# Shaping a nanobody against a Tepidibacillus ArsR-type protein

The target is an ArsR-type helix-turn-helix domain-containing protein from Tepidibacillus, and the sequence used may be just one domain of it.

Target sequence: MNEIEKQAEILKILGDKTRLTIFSLLKVRELCVCELTDLLDVSQPAISQHLRKLKLLNLVKERKVGQWVHYSIRKPNEDELLLKSIIDHLPDMTSMIMILDQGKSCNFSEAKK

Starting nanobody: QVQLVESGGGLVRPGGSLRLSCAASGSRSSFGPMGWYRQAPGKQRELVARILRRPSTYYADSVKGRFTISRDNAKNAVYLQMNSLKPEDTAVYYCNAGHILDGGGQYWGQGTQVTVSS

Folding the sequences together gives this model.
């Protein structure tokens, strides 16, 4: 994929309101699908599809911990200036994540997979 | 503008019950996290109970077994059933809710007084 095609695809994929919101949440810390469904009025299958689209463009990475998959933003390379600028201008979701963390939001026994 | 309005506070004897309600206006979409905080005179505001959309609940240790949080997503409402009330529960109770589509914004109500006294 040439540079124009790469940048166009990044903008197209991040141009979705729900997907950009997920991306903004992942900037704060890594999250599971269960945690995202706790925050968003979006079905778990739809969240999984959003995450798959982000992963296919290498915008997020997966980390398997036991039976759980955690998602986080992949750190941009020094020459990925568009992606760095997008990440730097994402809204600050820290307070929303702190609410999630205060009460141990997910029972992973039910939300796995 | 989103506004949270609490109701159901009042004066009750020890061992009594109250049900707090909080409803939102001005928003078409459901909140993510919703909860109740309280602040007694001279103390810091503390989390009492929280509820998420896939119901995962949290309760402060001081209220476990006595208080029950619930939500009605269709009404953008959250409730706190408070049983076996003690004088230590006397505080102003605040509703809190997070609206993810506002960039993670949080909203607070103005509070409702709960007084547990003989």
């Amino acid at each position: 994929m040439n540079e124009i095609e790469k940048q166009a695809e990044i903008l197209k994929i991040l141009g979705d309101k729900t997907r950009l919101t997920i991306f903004s949440l992942l900037k704060v810390r890594e999250l599971c699908v269960c945690e995202l469904t706790d925050l968003l009025d979006v079905s778990q299958p739809a969240i999984s599809q959003h995450l798959r689209k982000l992963k296919l463009l290498n915008l997020v990475k997966e980390r398997k911990v036991g039976q759980w998959v955690h998602y986080s933003i992949r750190k941009p390379n020094e020459d990925e200036l568009l992606l760095k600028s997008i990440i730097d201008h994402l809204p600050d979701m820290t307070s929303m994540i702190m609410i999630l963390d205060q009460g141990k939001s997910c029972n992973f026994s039910e939300a796995k997979k | 503008q989103v506004q949270l309005v609490e109701s159901g506070g009042g004066l009750v004897r020890p061992g009594g019950s109250l049900r707090l309600s909080c409803a939102a206006s001005g928003s078409r979409s459901s909140f993510g996290p919703m909860g109740w905080y309280r602040q007694a005179p001279g103390k810091q505001r503390e989390l009492v109970a929280r509820i998420l959309r896939r119901p995962s609940t949290y309760y402060a240790d001081s209220v476990k077994g006595r208080f029950t949080i619930s939500r009605d997503n269709a009404k953008n409402a959250v409730y706190l059933q408070m049983n076996s009330l003690k004088p230590e529960d006397t505080a102003v109770y605040y509703c809190n809710a997070g609206h993810i589509l506002d960039g993670g914004g949080q909203y607070w109500g103005q509070g409702t007084q709960v007084t547990v006294s003989s």

The site is mostly helical. It combines hydrophobic target residues, including Leu25, Leu39, Leu40, Met96 and Ile99, with polar ones such as Lys17, Asp38, Asp41 and Gln102. Numbering runs sequentially along each chain and follows no antibody scheme. Nothing here was measured: both structures and outcomes are computed predictions.

## Trial 1: Leu101 to Phe

The binder's Leu101, in CDR3, only grazes target Lys17 and Thr21. Phe is predicted to be tolerated, and the starting design remains the running best. The ring lies against target Lys17, Thr18, Thr21 and Leu40, but the added contact brings no clear benefit.

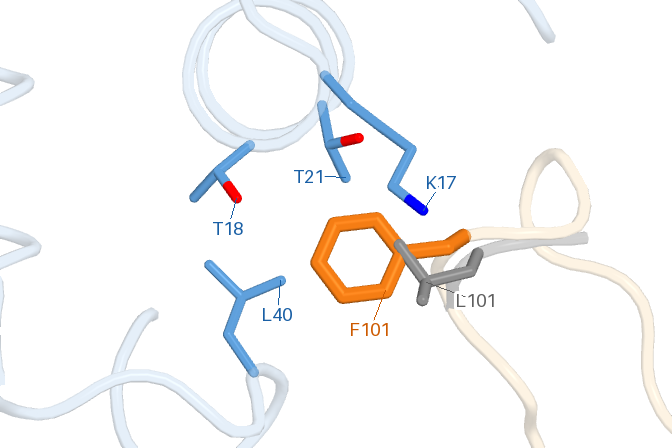
Leu101 to Phe, with the old side chain gray, the new one orange, and target Lys17, Thr18, Thr21 and Leu40 blue. Here and below, any dashes link polar atoms that lie close in one sampled model; a bond that most other predictions lack is treated as absent in the text.

## Trial 2: Ser56 to Thr

In the binder's CDR2, Ser56 brushes target Lys104 and Ser105. The change to Thr is predicted to be neutral and is not kept. Thr makes only glancing contact with target Asp38 and Lys104, so its extra methyl group probably has little to do.

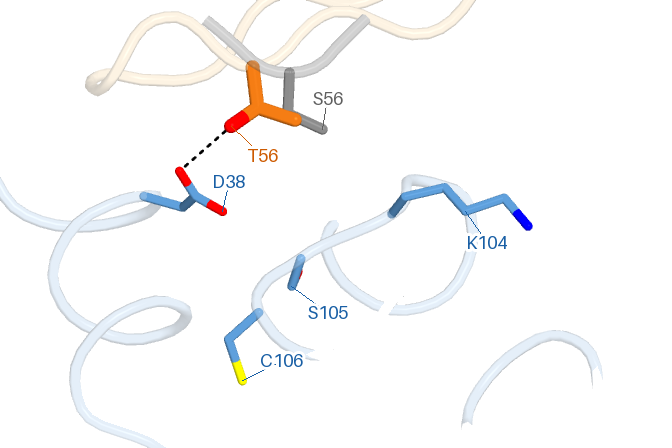
Ser56 to Thr beside target Asp38, Lys104 and Ser105.

## Trial 3: Leu52 to Asn

Leu52 of CDR2 rests against target Asp38. Replacing it with Asn is predicted to be damaging. The variant cannot be placed reliably on the target, but a polar amide is plausibly a poor substitute for leucine's nonpolar packing surface.

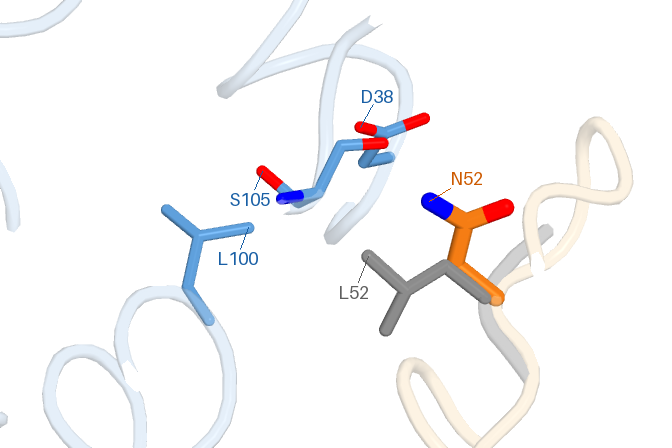
Leu52 to Asn, overlaid on the earlier design's pose, with target Asp38, Leu100 and Ser105.

## Trial 4: Ser56 to His

Binder Ser56, lightly touching target Lys104 and Ser105, now becomes His. This is predicted to be tolerated, without displacing the running best. His hydrogen-bonds to target Asp38 and leans on Lys104, but hydrogen bonds elsewhere to target Gln102 and the Ile99 backbone disappear, perhaps cancelling the gain.

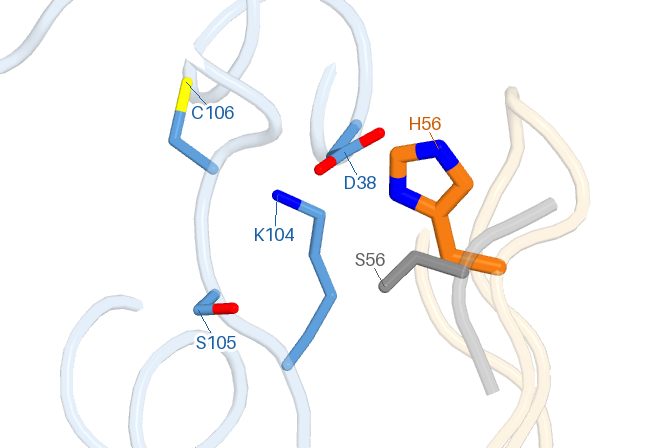
Ser56 to His near target Asp38, Lys104 and Ser105.

## Trial 5: Arg50 to Thr

Arg50 in CDR2 lies against target Ile99 and hydrogen-bonds to its backbone. Thr is predicted to make little difference, so Arg stays. The shorter side chain scarcely reaches Ile99. New contacts elsewhere may compensate: binder Leu101 meets target Leu40, and binder Asp102 forms a salt bridge with target Lys17.

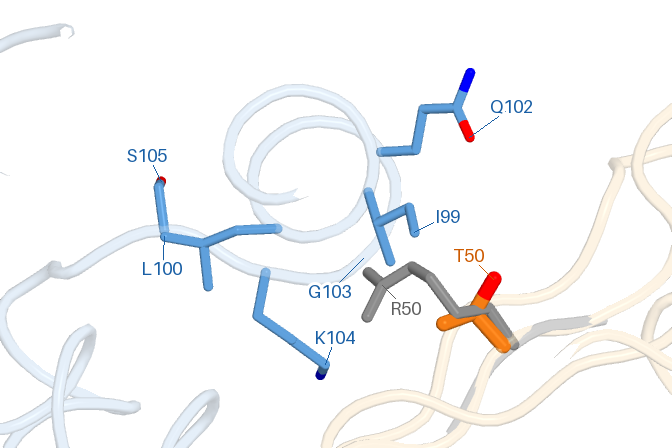
Arg50 to Thr with target Ile99, Leu100 and Gln102.

## Trial 6: Gly98 to Glu

Gly98 of CDR3 is just within reach of target Met96. Putting Glu here is predicted to be damaging. No dependable pose emerges, though a likely difficulty is the cost of burying a carboxylate beside a hydrophobic methionine.

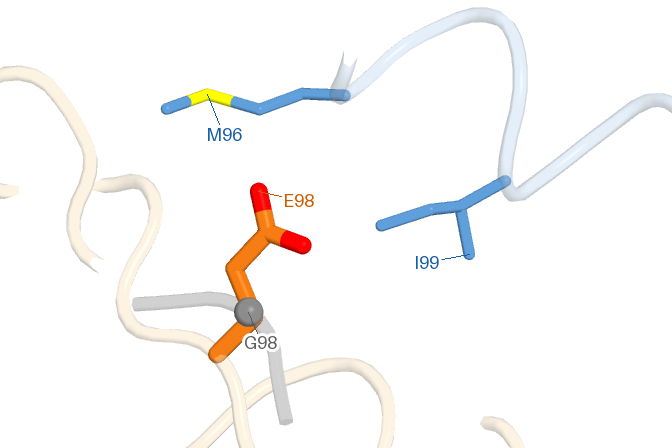
Gly98 to Glu next to target Met96 and Ile99.

## Trial 7: Arg53 to Tyr

The CDR2 residue Arg53 packs against target Asp41 and forms a salt bridge with it. Tyr is predicted to be tolerated but is not carried forward. It spreads over target Leu39, Leu40 and Asp41, while its backbone hydrogen-bonds to that of Asp38, apparently making up for the lost charge pair.

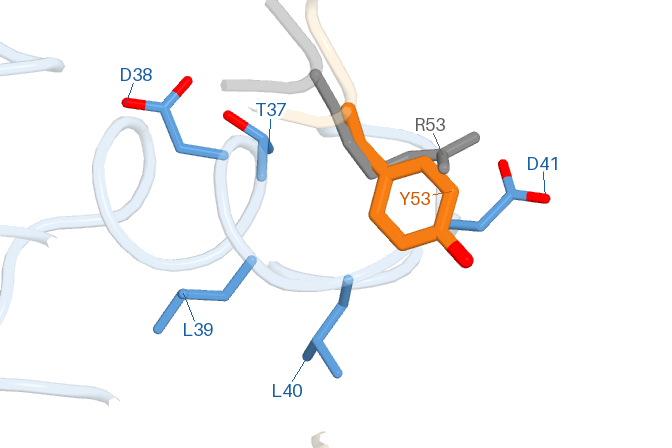
Arg53 to Tyr along target Thr37 through Asp41.

## Trial 8: Ile100 to Val

The binder's Ile100, in CDR3, sits among target Leu25, Leu40 and Met96. Trimming it to Val is predicted to be strongly advantageous, and this becomes the running best.

Val keeps those partners and adds target Leu39. Binder Arg53 also gains packing against target Asp38 and Leu40, and binder Leu101 against Leu40, although binder Arg50 loses its packing on target Ile99. Since a smaller residue reaches more neighbours, removing one carbon probably lets the loop settle more snugly into the hydrophobic patch.

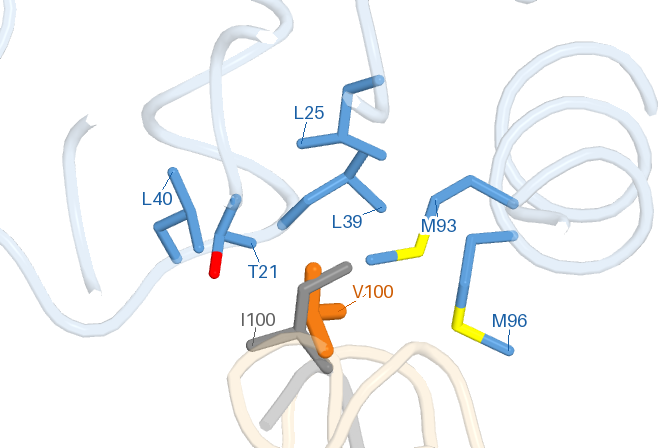
Ile100 to Val among target Leu25, Leu39, Leu40 and Met96.

## Trial 9: Pro33 to Val

Pro33 of CDR1 nestles against target Leu39, Met96 and Ile99. With Val, the predicted effect is severely damaging, and no trustworthy pose is found. Val is also small and nonpolar, which suggests that proline's ring shape or backbone restraint matters here.

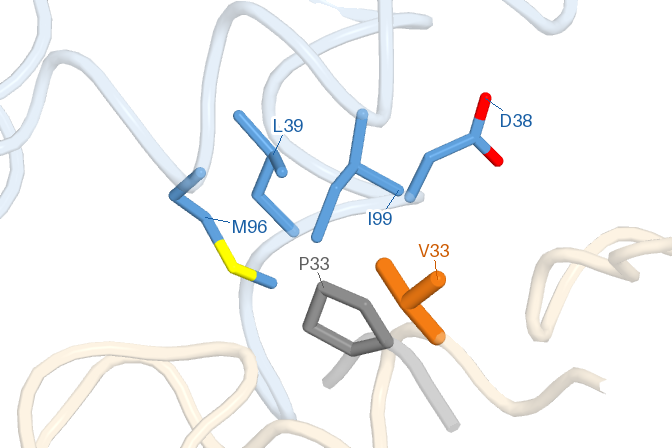
Pro33 to Val facing target Leu39, Met96 and Ile99.

## Trial 10: Ser56 to Tyr

Binder Ser56 still only skims target Lys104 and Ser105. Tyr is predicted to be very damaging. Its ring presses on target Asp38, while binder Arg53 loses its own packing there. Tyr may be too bulky where Thr and His fit, although those were tried before binder Val100 was present.

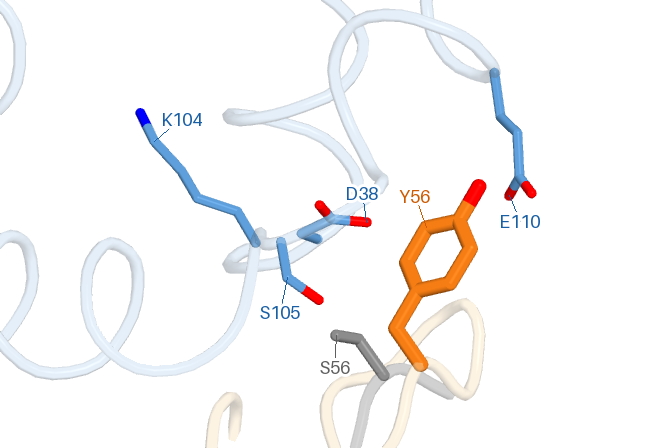
Ser56 to Tyr with target Asp38, Lys104, Ser105 and Glu110.

## Trial 11: Ser30 to Ala

In CDR1, Ser30 lies against target Asp41. The prediction for Ala is neutral, and the running best stands. Ala preserves the contact, so the hydroxyl seems dispensable.

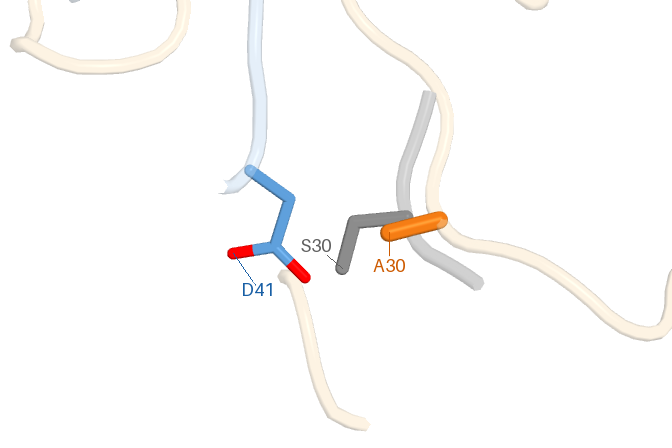
Ser30 to Ala beside target Asp41.

## Trial 12: Tyr58 to Asn

Tyr58 of CDR2 rests on target Gln102 in the running best. Shortening it to Asn is predicted to be damaging. Asn makes no lasting contact with the target, presumably because it lacks the ring's reach and breadth.

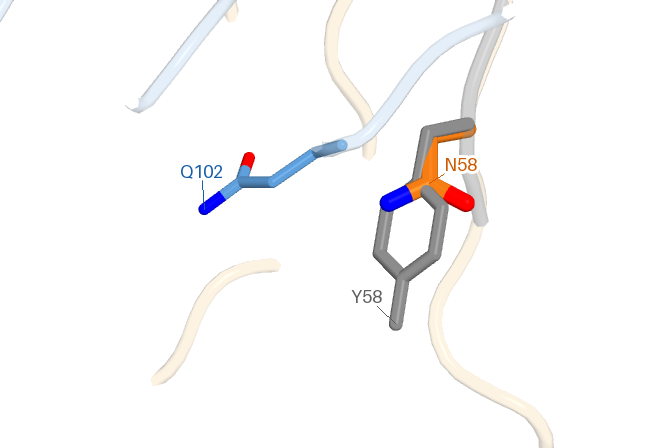
Tyr58 to Asn near target Gln102.

## Trial 13: Pro33 to Gln

Binder Pro33, set against target Leu39, Met96 and Ile99, becomes Gln. The change is predicted to be highly damaging. Gln retains only Ile99, and hydrogen bonds from binder Arg50 and Arg53 to the target backbone are lost. As with Val, this suggests that proline's compact, rigid shape helps seat the surrounding interface.

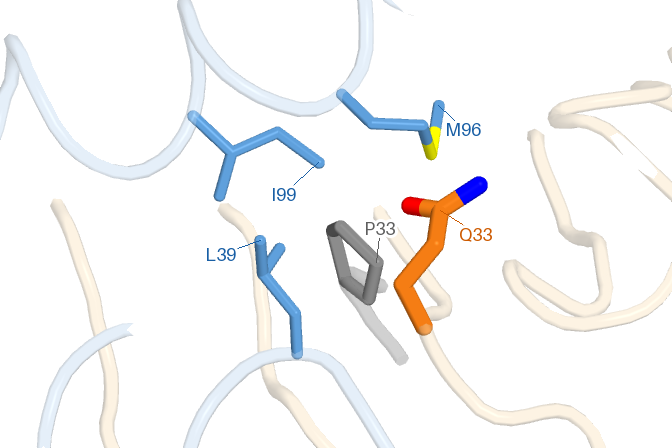
Pro33 to Gln with target Leu39, Met96 and Ile99.

## Trial 14: Gly98 to Ile

Binder Gly98, in marginal contact with target Met96, is replaced by Ile. This is predicted to be advantageous, and Ile98 joins Val100 in the running best.

Ile packs against Met96, which loses contact with binder Pro33 and Gln106. Binder Arg50 and Leu52 now rest on target Ile99, and Arg50 moves its hydrogen bond from that residue's backbone to target Gln102. A nonpolar side chain probably fills space that Gly leaves empty and that charged Glu suits poorly.

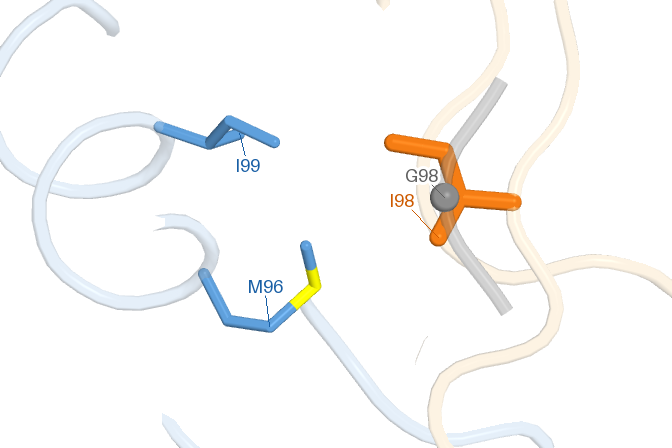
Gly98 to Ile next to target Met96 and Ile99.

## Trial 15: Arg50 to Gly

Binder Arg50 now lies on target Ile99 and hydrogen-bonds to Gln102. Reducing it to Gly is predicted to be severely damaging. Gly holds no stable contact, and binder Ser30 and Arg53 lose contacts along target Asp38 to Asp41. Thr was tolerated in the starting design, so the need may be for some side chain here, or Arg may have become more important since.

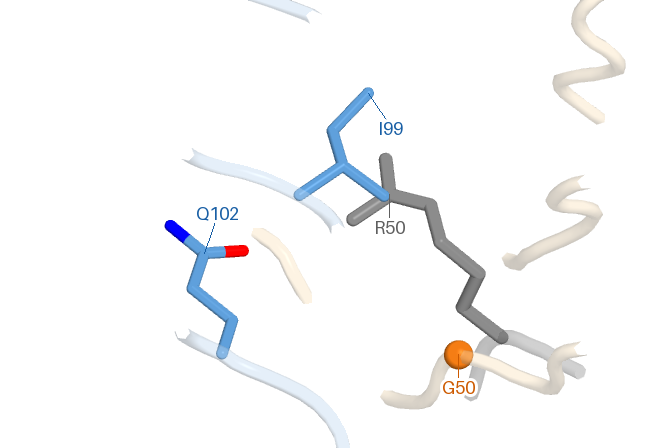
Arg50 to Gly with target Ile99 and Gln102.

## Trial 16: Ser56 to Thr alongside Ile98 and Val100

By this point binder Ser56 hydrogen-bonds to target Asp38 through both backbone and side chain, and also packs against target Lys104 and bonds to its backbone. Thr is again predicted to be tolerated, and Ser stays. Only the side-chain hydrogen bond to Asp38 survives, which may be enough at this position.

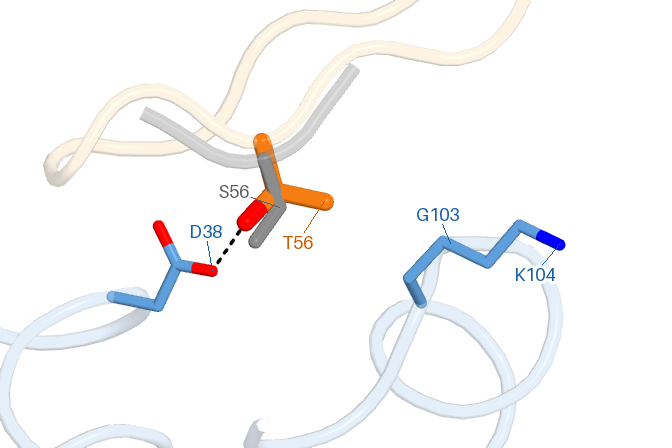
Ser56 to Thr near target Asp38, Gly103 and Lys104.

## Trial 17: Gly105 to Leu

Gly105 in CDR3 has no consistent contact with the target. Leu is predicted to be advantageous and is kept. It has no steady partner either, while binder Arg54 loses a salt bridge to target Glu110 and binder Val100 loses contact with target Leu39. The contacts do not explain the gain, though replacing a flexible glycine might steady the loop.

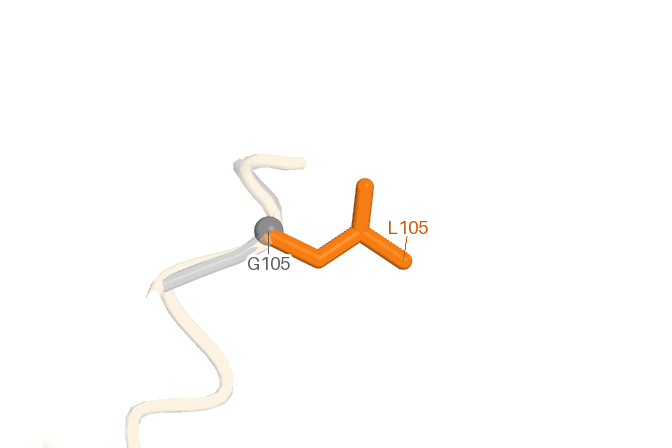
Gly105 to Leu, with no target residue close enough to draw.

## The best design

The best design carries Ile100 to Val, Gly98 to Ile and Gly105 to Leu, all in CDR3. Together they are predicted to be strongly advantageous relative to the start, and the interface is modelled with confidence.

Final sequence: QVQLVESGGGLVRPGGSLRLSCAASGSRSSFGPMGWYRQAPGKQRELVARILRRPSTYYADSVKGRFTISRDNAKNAVYLQMNSLKPEDTAVYYCNAIHVLDGGLQYWGQGTQVTVSS

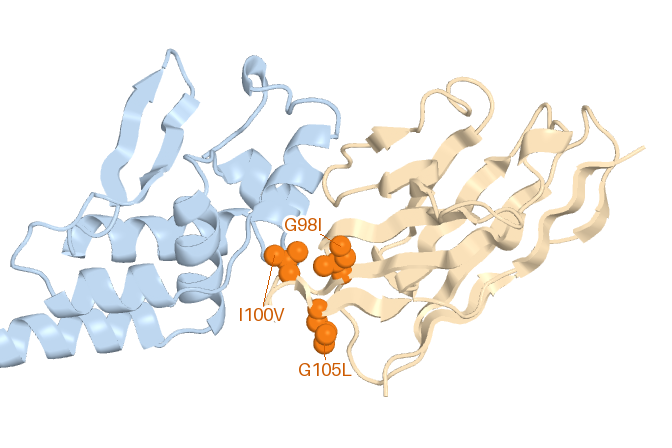
The final complex, with the target pale blue, the binder pale orange and the side chains that differ from the start as orange spheres.

## What this target wants from a binder

The predictions favor well-fitted nonpolar side chains over the hydrophobic patch. Binder Val100 covers target Leu40 and Met96, binder Ile98 meets Met96, and binder Pro33 and Leu52 rest on target Ile99. Binder position 101, against target Thr18, Thr21 and Leu40, accepts Leu or Phe. Away from direct contact, Leu is preferred to Gly at binder position 105.

Around that patch, the modelled interface is more polar. Binder residues 53, 54 and 56 hydrogen-bond to target Asp38, largely through their backbones, and binder Arg50 and Tyr58 engage target Gln102. Salt bridges join binder Arg53 to target Asp41 and binder Asp102 to target Lys17, although Tyr can stand in for Arg53 in the starting design.

On the binder, the predictions argue against replacing Pro33, putting Glu at 98 or Asn at 52 or 58, stripping position 50 to Gly, and enlarging position 56 to Tyr. They favor fit over sheer bulk, with a smaller hydrophobic side chain at 100 and a larger one at 98.